Engineer: The target is a SUKH-4 immunity protein from an unclassified Streptomyces, possibly just one domain of it: MQWAFGVEPDTGKVYYVLPGGEAWFANSSIDLWLQTLHHYGRYVSESPILNDPDEHEDEALAELRELAKELKEIDPPAFEGYVGFIWAEFLERWLW

The starting binder is a nanobody, numbered sequentially along its chain: QVKLQESGGGLVQPGGSLRLSCASSVPISSLKIMGWYRQAPGKQRELVAGINKKGKTRYADSVKGRFTISRDDAKNTVFLQMNSLTTEDTAVYYCNADLKEGPWLIRYWGQGTQVTVSS

Here is the predicted structure of the unmutated complex.
Amino acid sequence: MQWAFGVEPDTGKVYYVLPGGEAWFANSSIDLWLQTLHHYGRYVSESPILNDPDEHEDEALAELRELAKELKEIDPPAFEGYVGFIWAEFLERWLW
Amino acid sequence: QVKLQESGGGLVQPGGSLRLSCASSVPISSLKIMGWYRQAPGKQRELVAGINKKGKTRYADSVKGRFTISRDDAKNTVFLQMNSLTTEDTAVYYCNADLKEGPWLIRYWGQGTQVTVSS
Repeated sequence: MQWAFGVEPDTGKVYYVLPGGEAWFANSSIDLWLQTLHHYGRYVSESPILNDPDEHEDEALAELRELAKELKEIDPPAFEGYVGFIWAEFLERWLW
Repeated sequence: QVKLQESGGGLVQPGGSLRLSCASSVPISSLKIMGWYRQAPGKQRELVAGINKKGKTRYADSVKGRFTISRDDAKNTVFLQMNSLTTEDTAVYYCNADLKEGPWLIRYWGQGTQVTVSS
């Protein structure tokens, strides 16, 4: 397992640390990070479409866009960029 | 655990070409998405190209028409053909793969291969 999340001590911001030392912004705080993880996990595990996305590509794309809107309401700064912002990039890759 | 190993980086003159390879320790048919990112000194890592199980590809605007991603399932390898290179393409190139486990997409990264475009 090569992923690590860390907290920037001066700001409380949560980052995902990549191989090579770059950090991608994840969430504004540990609390918002946990809320984001919980919402994502519940949403995907409860969705028949996202559990079988190859058979329902258009519906999966629609659900992932709705999920992204809901996660953005939890922590808007997490969705301000595409690359270097783990949630926005991660959900965009999901749509592929 | 998925292990990814890049190869094919090096020094090339502007206008030249390179082909990067990313070998996977697991069948690439079992991976949802594979792709390439790059990171230039002082810049954030950026998406270059991606390819899914069905062979659908996506590219960053800055590389469209010059770079081609492809896959060879028999070799468990994804390739990035890079043509018409410029100094702006100088970066460490990282292979990336997503594996679906239940509701989660688990991301794996290679260690990177240096591409340097210089006279």

Analyst: Every structure and outcome here comes from prediction, not from measurement.

Engineer: The first mutant combines K54F in CDR2 with D98S and P103L in CDR3. The binder's Lys54 and Asp98 form salt bridges with the target's Glu57 and Arg93, respectively, and its Pro103 contacts Tyr40, Val44 and Ser45. Would you expect these changes to destabilise the complex?

Analyst: Yes, it is likely much less stable, and no reliable pose emerges. Removing the salt bridges may be costly, but the changes cannot be judged separately.

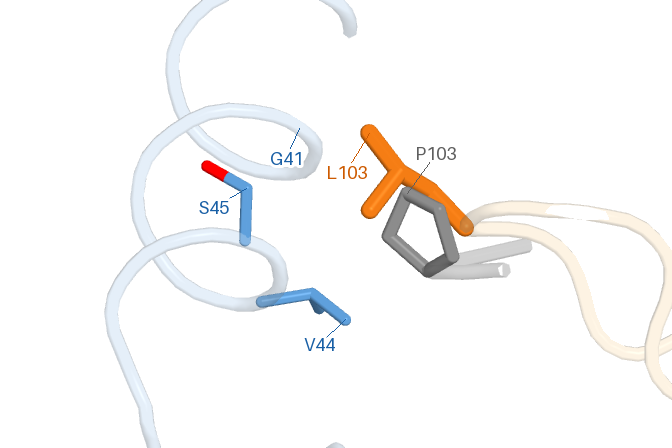
P103L near target Gly41, Val44 and Ser45, with the old side chain gray, the new one orange and target residues blue. The close-ups each come from a single predicted structure, whose polar contacts are dashed; the text goes by what most predictions agree on, which may be fewer bonds.

Engineer: Next come W104I, L105F and R107M in CDR3. Trp104 touches the target's Leu37, Tyr40 and Gly41, and Leu105 its Phe90 and Trp94. Arg107 pairs with target Glu89 but lies near the like-charged Arg93. True or false: this mutant binds more weakly.

Analyst: False, it is predicted to bind far more strongly and becomes the baseline. The pose shifts. Ile104 meets the target's Trp3, Tyr16 and Phe90. Phe105 lies against Phe90, Arg93 and Trp94, with its backbone hydrogen-bonded to Tyr16, while Met107 reaches Tyr16, Trp24, Phe90 and Arg93. Better hydrophobic fit on this aromatic surface and relief of charge repulsion probably help, though no single change can take the credit.

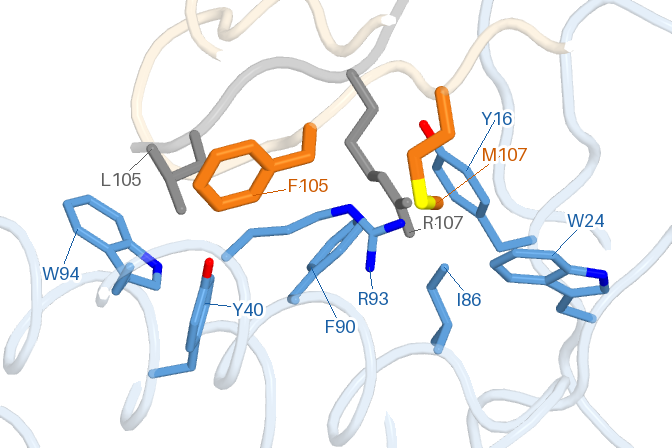
R107M and L105F with target Tyr16, Trp24, Phe90, Arg93 and Trp94.

Engineer: F105V replaces the ring lying against the target's Phe90, Arg93 and Trp94. Describe the binding consequence.

Analyst: Decline, and a large predicted one. In a shifted pose, Val105 keeps only Phe90, and the backbone bond to target Tyr16 disappears. Valine is hydrophobic but probably too short to span this patch.

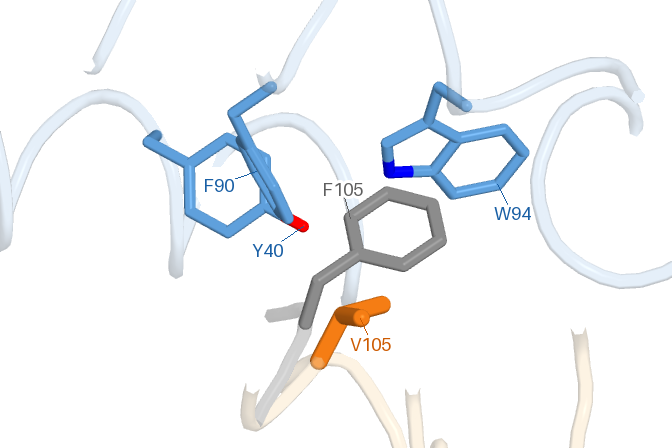
F105V with target Tyr40, Phe90 and Trp94, the old binder laid onto the new pose.

Engineer: In the baseline, Pro103 rests on the target's Tyr40 and hydrogen-bonds to it through the backbone. Might P103R bind more poorly?

Analyst: Yes, much poorer binding is expected. The binder moves, and Arg103 touches only target Ser45. A long, charged side chain seems ill-suited to this helix face, where it finds no acidic partner.

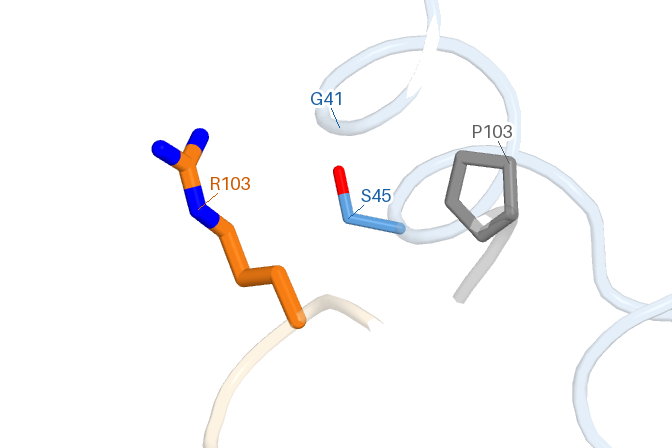
P103R with target Gly41 and Ser45, the old binder laid onto the new pose.

Engineer: Ile104 sits among the target's Trp3, Tyr16 and Phe90. Is I104F likely to make the binder stickier?

Analyst: No, likely less sticky. Phe104 keeps Trp3 and Phe90 and adds the target's Phe5 and Leu37, but loses Tyr16. The site may suit isoleucine's compact, branched shape better than a flat ring.

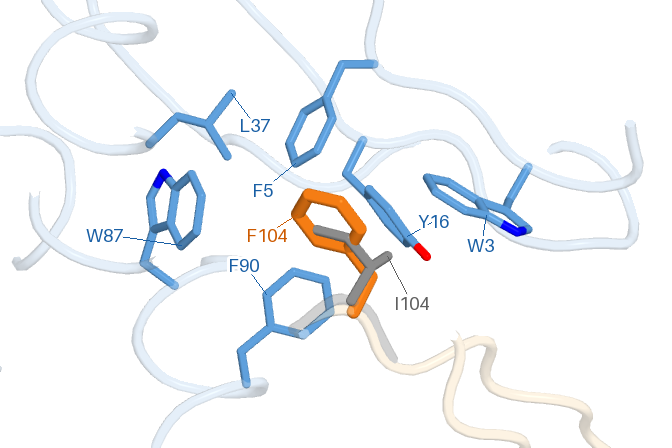
I104F among target Trp3, Phe5, Tyr16, Leu37 and Phe90.

Engineer: Now take K32Q in CDR1 with N52Y and R58L in CDR2. Lys32 only grazes the target's Arg93 and Trp96. Asn52 hydrogen-bonds to target Asp54 and the Trp96 backbone, and Arg58 leans on Trp96. Which binds more strongly, mutant or baseline?

Analyst: The baseline, by a wide predicted margin. In the altered pose, Gln32 and Tyr52 meet target Trp94, while Leu58 stays on Trp96. Binder Lys56 loses its salt bridges to Asp54 and Glu57. Disrupting that polar network may matter, though the blame cannot be assigned to one change.

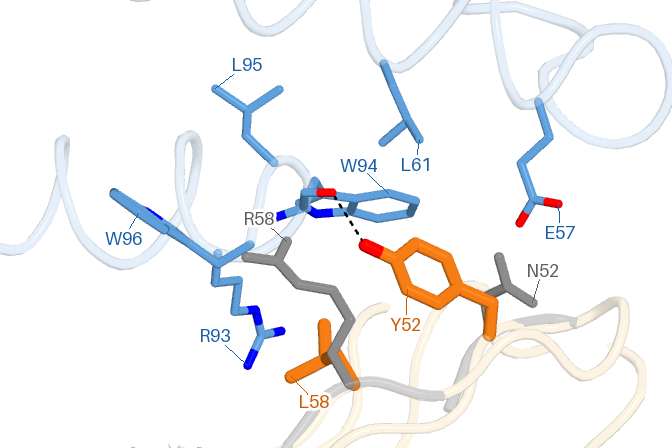
N52Y and R58L near target Glu57, Trp94 and Trp96, the old binder laid onto the new pose.

Engineer: Another mutant carries I33V, R58I and I104L. Ile33 in CDR1 contacts the target's Arg93 and Trp96, Arg58 its Trp96, and Ile104 its Trp3, Tyr16 and Phe90. Would you expect a destabilised complex?

Analyst: Yes, likely a greatly destabilised one. Val33 and Ile58 touch target Trp96, but Val33 misses Arg93, and Leu104 ends up at Tyr40 as the pose shifts. Leucine's different branching may fit the aromatic site poorly, although the other changes could also be responsible.

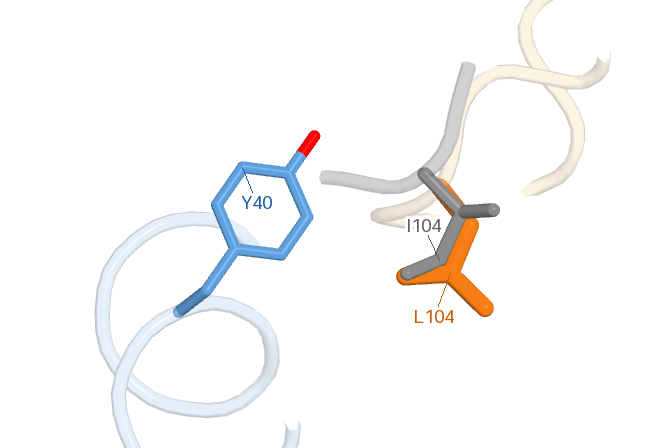
I104L beside target Tyr40, the old binder laid onto the new pose.

Engineer: F105E puts a carboxylate in place of the ring that contacts the target's Phe90, Arg93 and Trp94. True or false: binding weakens.

Analyst: True, and sharply so in the prediction. Glu105 merely brushes those residues and target Tyr40, forming no salt bridge with Arg93. The patch seems to need a broad nonpolar surface more than an opposite charge.

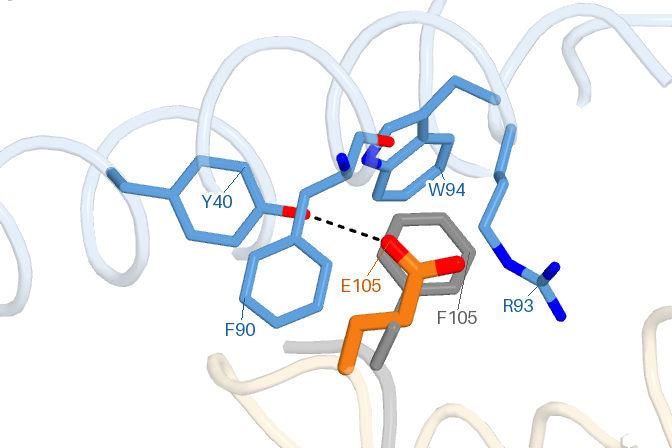
F105E with target Tyr40, Phe90, Arg93 and Trp94, the old binder laid onto the new pose.

Engineer: Consider I33R, F105Y and Y108R. Ile33 touches the target's Arg93 and Trp96, and Phe105 its Phe90, Arg93 and Trp94. Tyr108 in CDR3 contacts target Pro19 and hydrogen-bonds to Gln2. What is the binding consequence?

Analyst: Decline, according to the prediction. With the binder repositioned, Arg33 meets target Trp94 and Arg108 meets Gln2. Tyr105 keeps Phe90 but turns to Val44, hydrogen-bonding with Tyr40 and the Leu50 backbone. Its hydroxyl may favor a different seat, but the new arginines confound that reading.

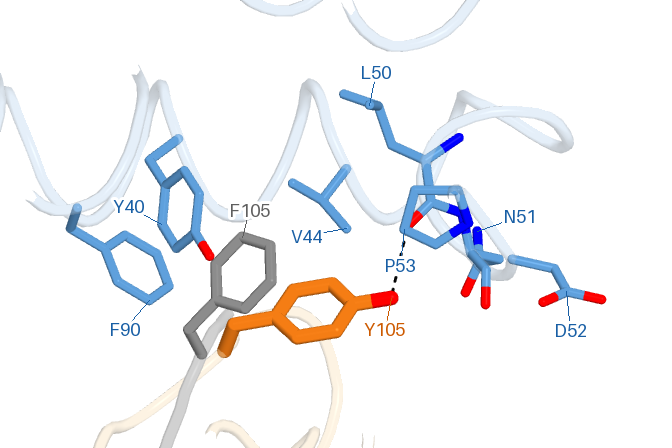
F105Y near target Tyr40, Val44, Leu50 and Phe90, the old binder laid onto the new pose.

Engineer: What about R58P, K100R and F105L? Arg58 rests on the target's Trp96, CDR3's Lys100 on its Trp94, and Phe105 on its Phe90, Arg93 and Trp94. Might this mutant bind more poorly?

Analyst: Yes, far poorer binding is expected. The pose changes, and although Pro58 still touches target Trp96, Arg100 has no lasting partner and Leu105 retains only Phe90. Thinner coverage around Trp94 plausibly contributes.

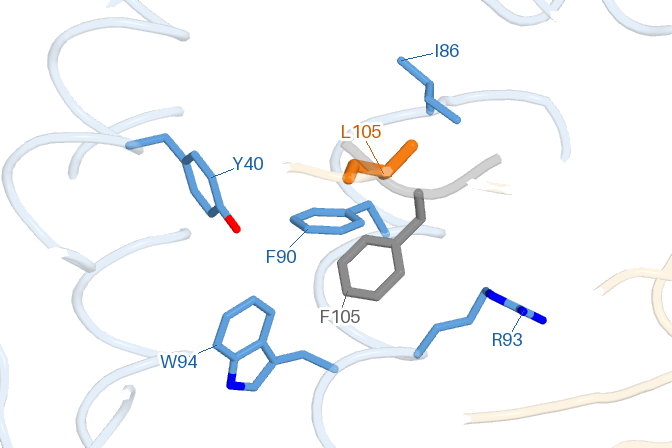
F105L with target Tyr40, Phe90, Arg93 and Trp94.

Engineer: Take R58L alone, where the arginine lies against the target's Trp96. Is it likely to make the binder stickier?

Analyst: No, likely much less sticky. Leu58 touches Trp96 too, so the local contact doesn't explain the result. The pose shifts and binder Lys56 loses its salt bridge to target Glu57, which suggests that arginine helps orient CDR2 at this acidic edge.

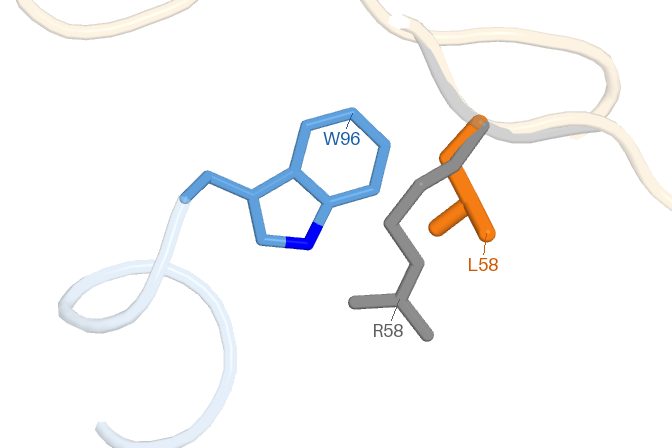
R58L beside target Trp96, the old binder laid onto the new pose.

Engineer: I104K swaps lysine for the isoleucine nestled against the target's Trp3, Tyr16 and Phe90. How does it rank against the baseline?

Analyst: The baseline is predicted to bind far more strongly, and the mutant has no trustworthy pose. Burying a charge in that hydrophobic site is probably too costly.

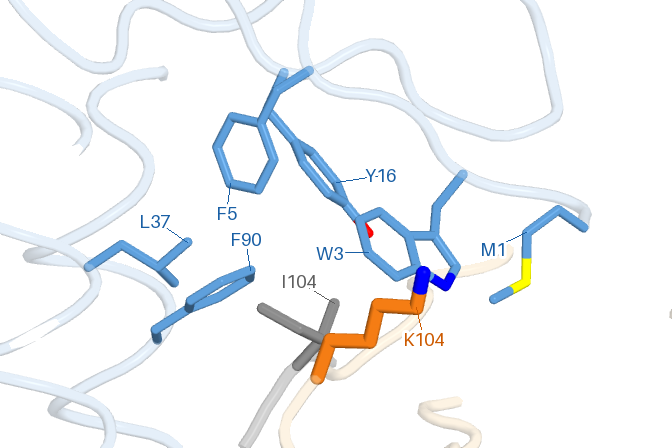
I104K near target Trp3, Tyr16 and Phe90, the mutant laid onto the baseline's pose.

Engineer: Next are I33S, I51V and F105L. Ile33 contacts the target's Arg93 and Trp96, CDR2's Ile51 just skims Trp96, and Phe105 covers Phe90, Arg93 and Trp94. Would you expect these to destabilise the complex?

Analyst: Yes, likely by a lot. In a shifted pose, Ser33 and Val51 hardly reach target Trp96, and Leu105 holds only Phe90. Every side chain shrinks, so lost packing is a plausible shared cause.

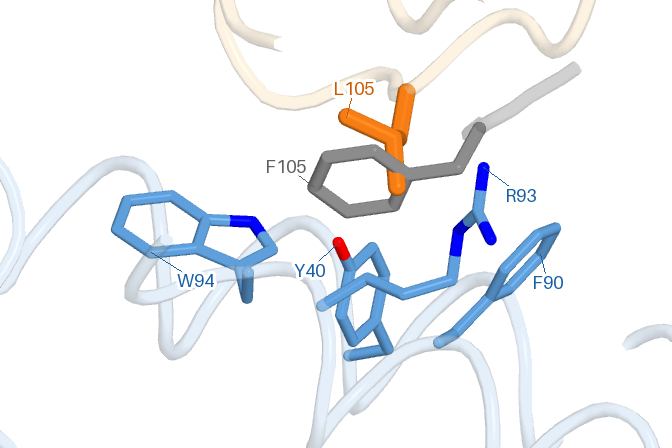
F105L near target Phe90, Arg93 and Trp94.

Engineer: P103V replaces the proline that rests on target Tyr40 and bonds to it through the backbone. True or false: the binder becomes weaker.

Analyst: False, it is predicted to become stronger, and this is the new baseline. Val103 preserves both interactions with Tyr40 and adds the target's Gly41 and Val44. A small, branched hydrophobic group seems to fit against the helix, where glycine leaves room, in a way arginine does not.

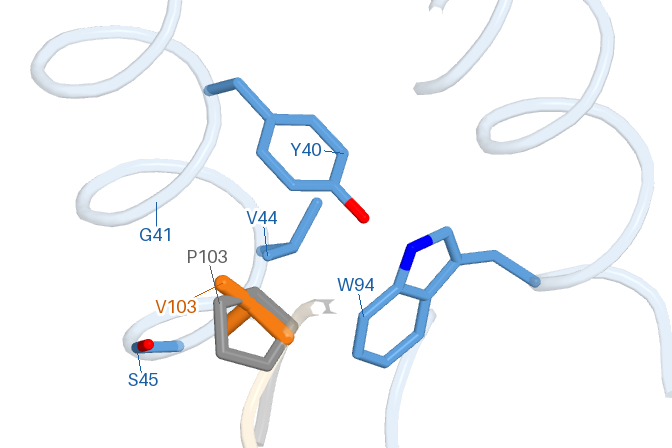
P103V with target Tyr40, Gly41 and Val44.

Engineer: On that baseline, take I51L, R58V and I104L. Ile51 grazes the target's Trp96, and Ile104 sits among its Trp3, Tyr16 and Phe90. Arg58 now forms a salt bridge with target Glu57, hydrogen-bonds to the Leu95 backbone and touches Trp96. A verdict on the binding consequence?

Analyst: Decline, predicted to be steep. The pose moves, Leu51 has no persistent contact, Val58 keeps only target Trp96, and Leu104 again goes to Tyr40. Losing arginine's polar bonds and leaving the aromatic site could each hurt.

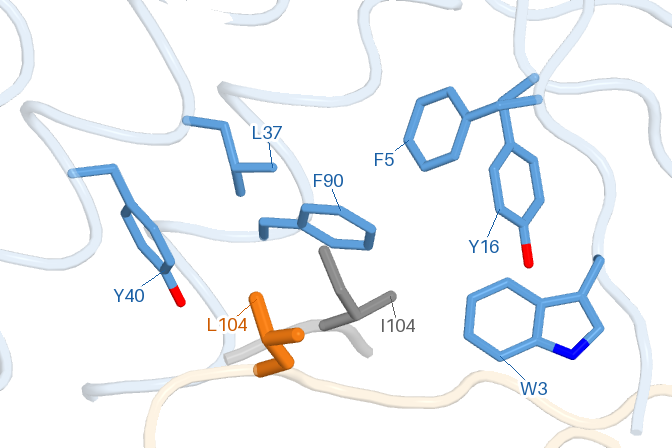
I104L near target Trp3, Tyr16, Tyr40 and Phe90.

Engineer: Gly50 in CDR2 makes only glancing contact with the target's Trp96. Might G50F bind more poorly?

Analyst: Yes, much poorer binding is expected. Phe50 does reach Trp96, but framework Arg45 loses the target's Val83 and its salt bridge to Glu89. Added bulk may keep the nanobody from seating closely.

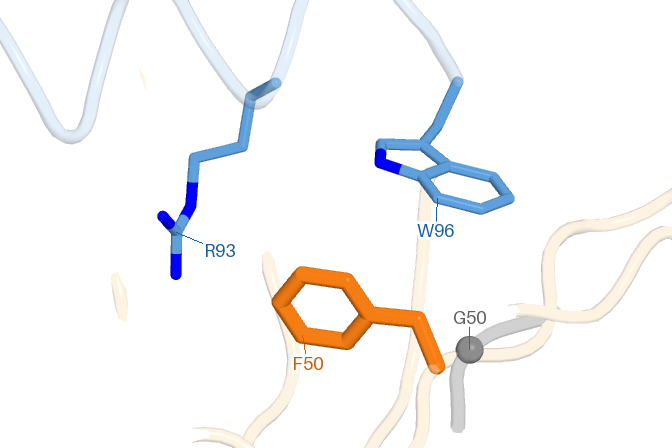
G50F with target Arg93 and Trp96.

Engineer: Now F105L alone, replacing the ring against the target's Phe90, Arg93 and Trp94. Is the binder likely to be stickier?

Analyst: No, likely far less sticky. Leu105 touches only Trp94, and the backbone bond to target Tyr16 is gone. Like valine, leucine seems unable to cover the whole patch, so this isolated change supports the value of phenylalanine.

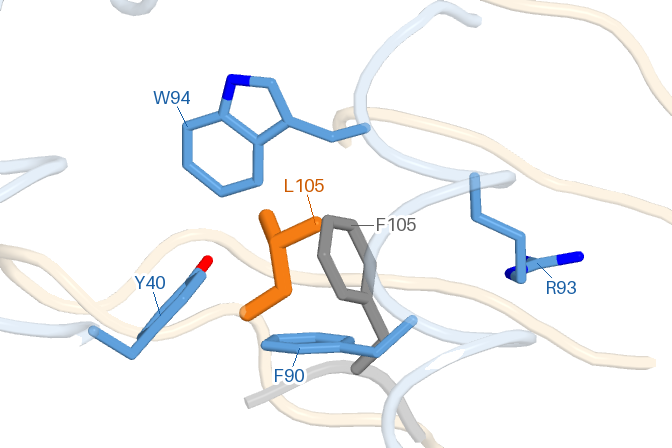
F105L alongside target Phe90, Arg93 and Trp94.

Engineer: G50L adds an aliphatic side chain where glycine scarcely meets the target's Trp96. Which binds more strongly, mutant or baseline?

Analyst: The baseline appears much stronger in the prediction. Leu50 contacts Trp96, but the binder's Glu101 loses its hydrogen bond to target Trp3, and Ile104 loses Tyr16. As with phenylalanine, filling this space seems to disturb contacts elsewhere.

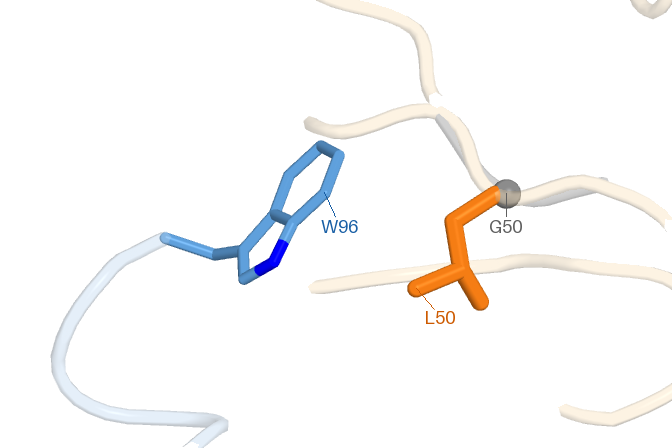
G50L beside target Trp96, the old binder laid onto the new pose.

Engineer: Which design comes out best overall?

Analyst: The one carrying P103V, W104I, L105F and R107M. It is predicted to bind far better than the starting nanobody, with a moderately confident interface: QVKLQESGGGLVQPGGSLRLSCASSVPISSLKIMGWYRQAPGKQRELVAGINKKGKTRYADSVKGRFTISRDDAKNTVFLQMNSLTTEDTAVYYCNADLKEGVIFIMYWGQGTQVTVSS

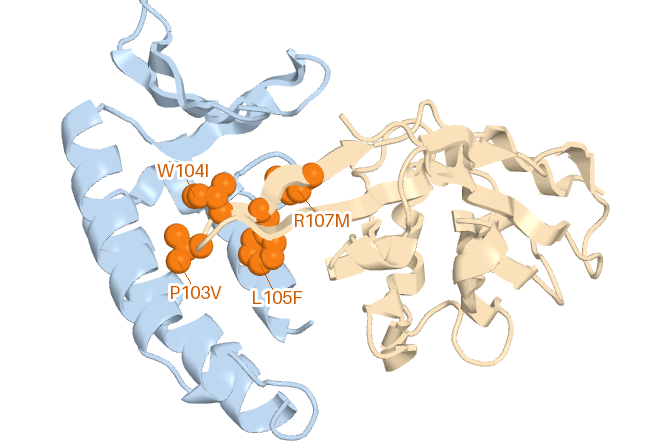
The final complex, with the target pale blue, the binder pale orange and side chains that differ from the start as orange spheres.

Engineer: What does this target want from a binder?

Analyst: The predictions favor a hydrophobic CDR3 shaped to the target's aromatic surface. That means a small, branched Val103 against the Tyr40 helix, Ile104 among Trp3, Tyr16 and Phe90, and Phe105 across Phe90, Arg93 and Trp94. An uncharged Met107 beside Tyr16 and Trp24 fits too, though it is never changed alone.

Around that core, they favor keeping the binder's Arg58 by target Glu57 and Trp96, and leaving position 50 as glycine. The salt bridges from binder Lys54 and Lys56 to Asp54, Asp98 to Arg93, and Arg45 to Glu89 are present, but their individual worth is unresolved.

They disfavor arginine at 103, lysine or a phenyl ring at 104, smaller or acidic side chains at 105, hydrophobic replacements at 58 and bulk at 50.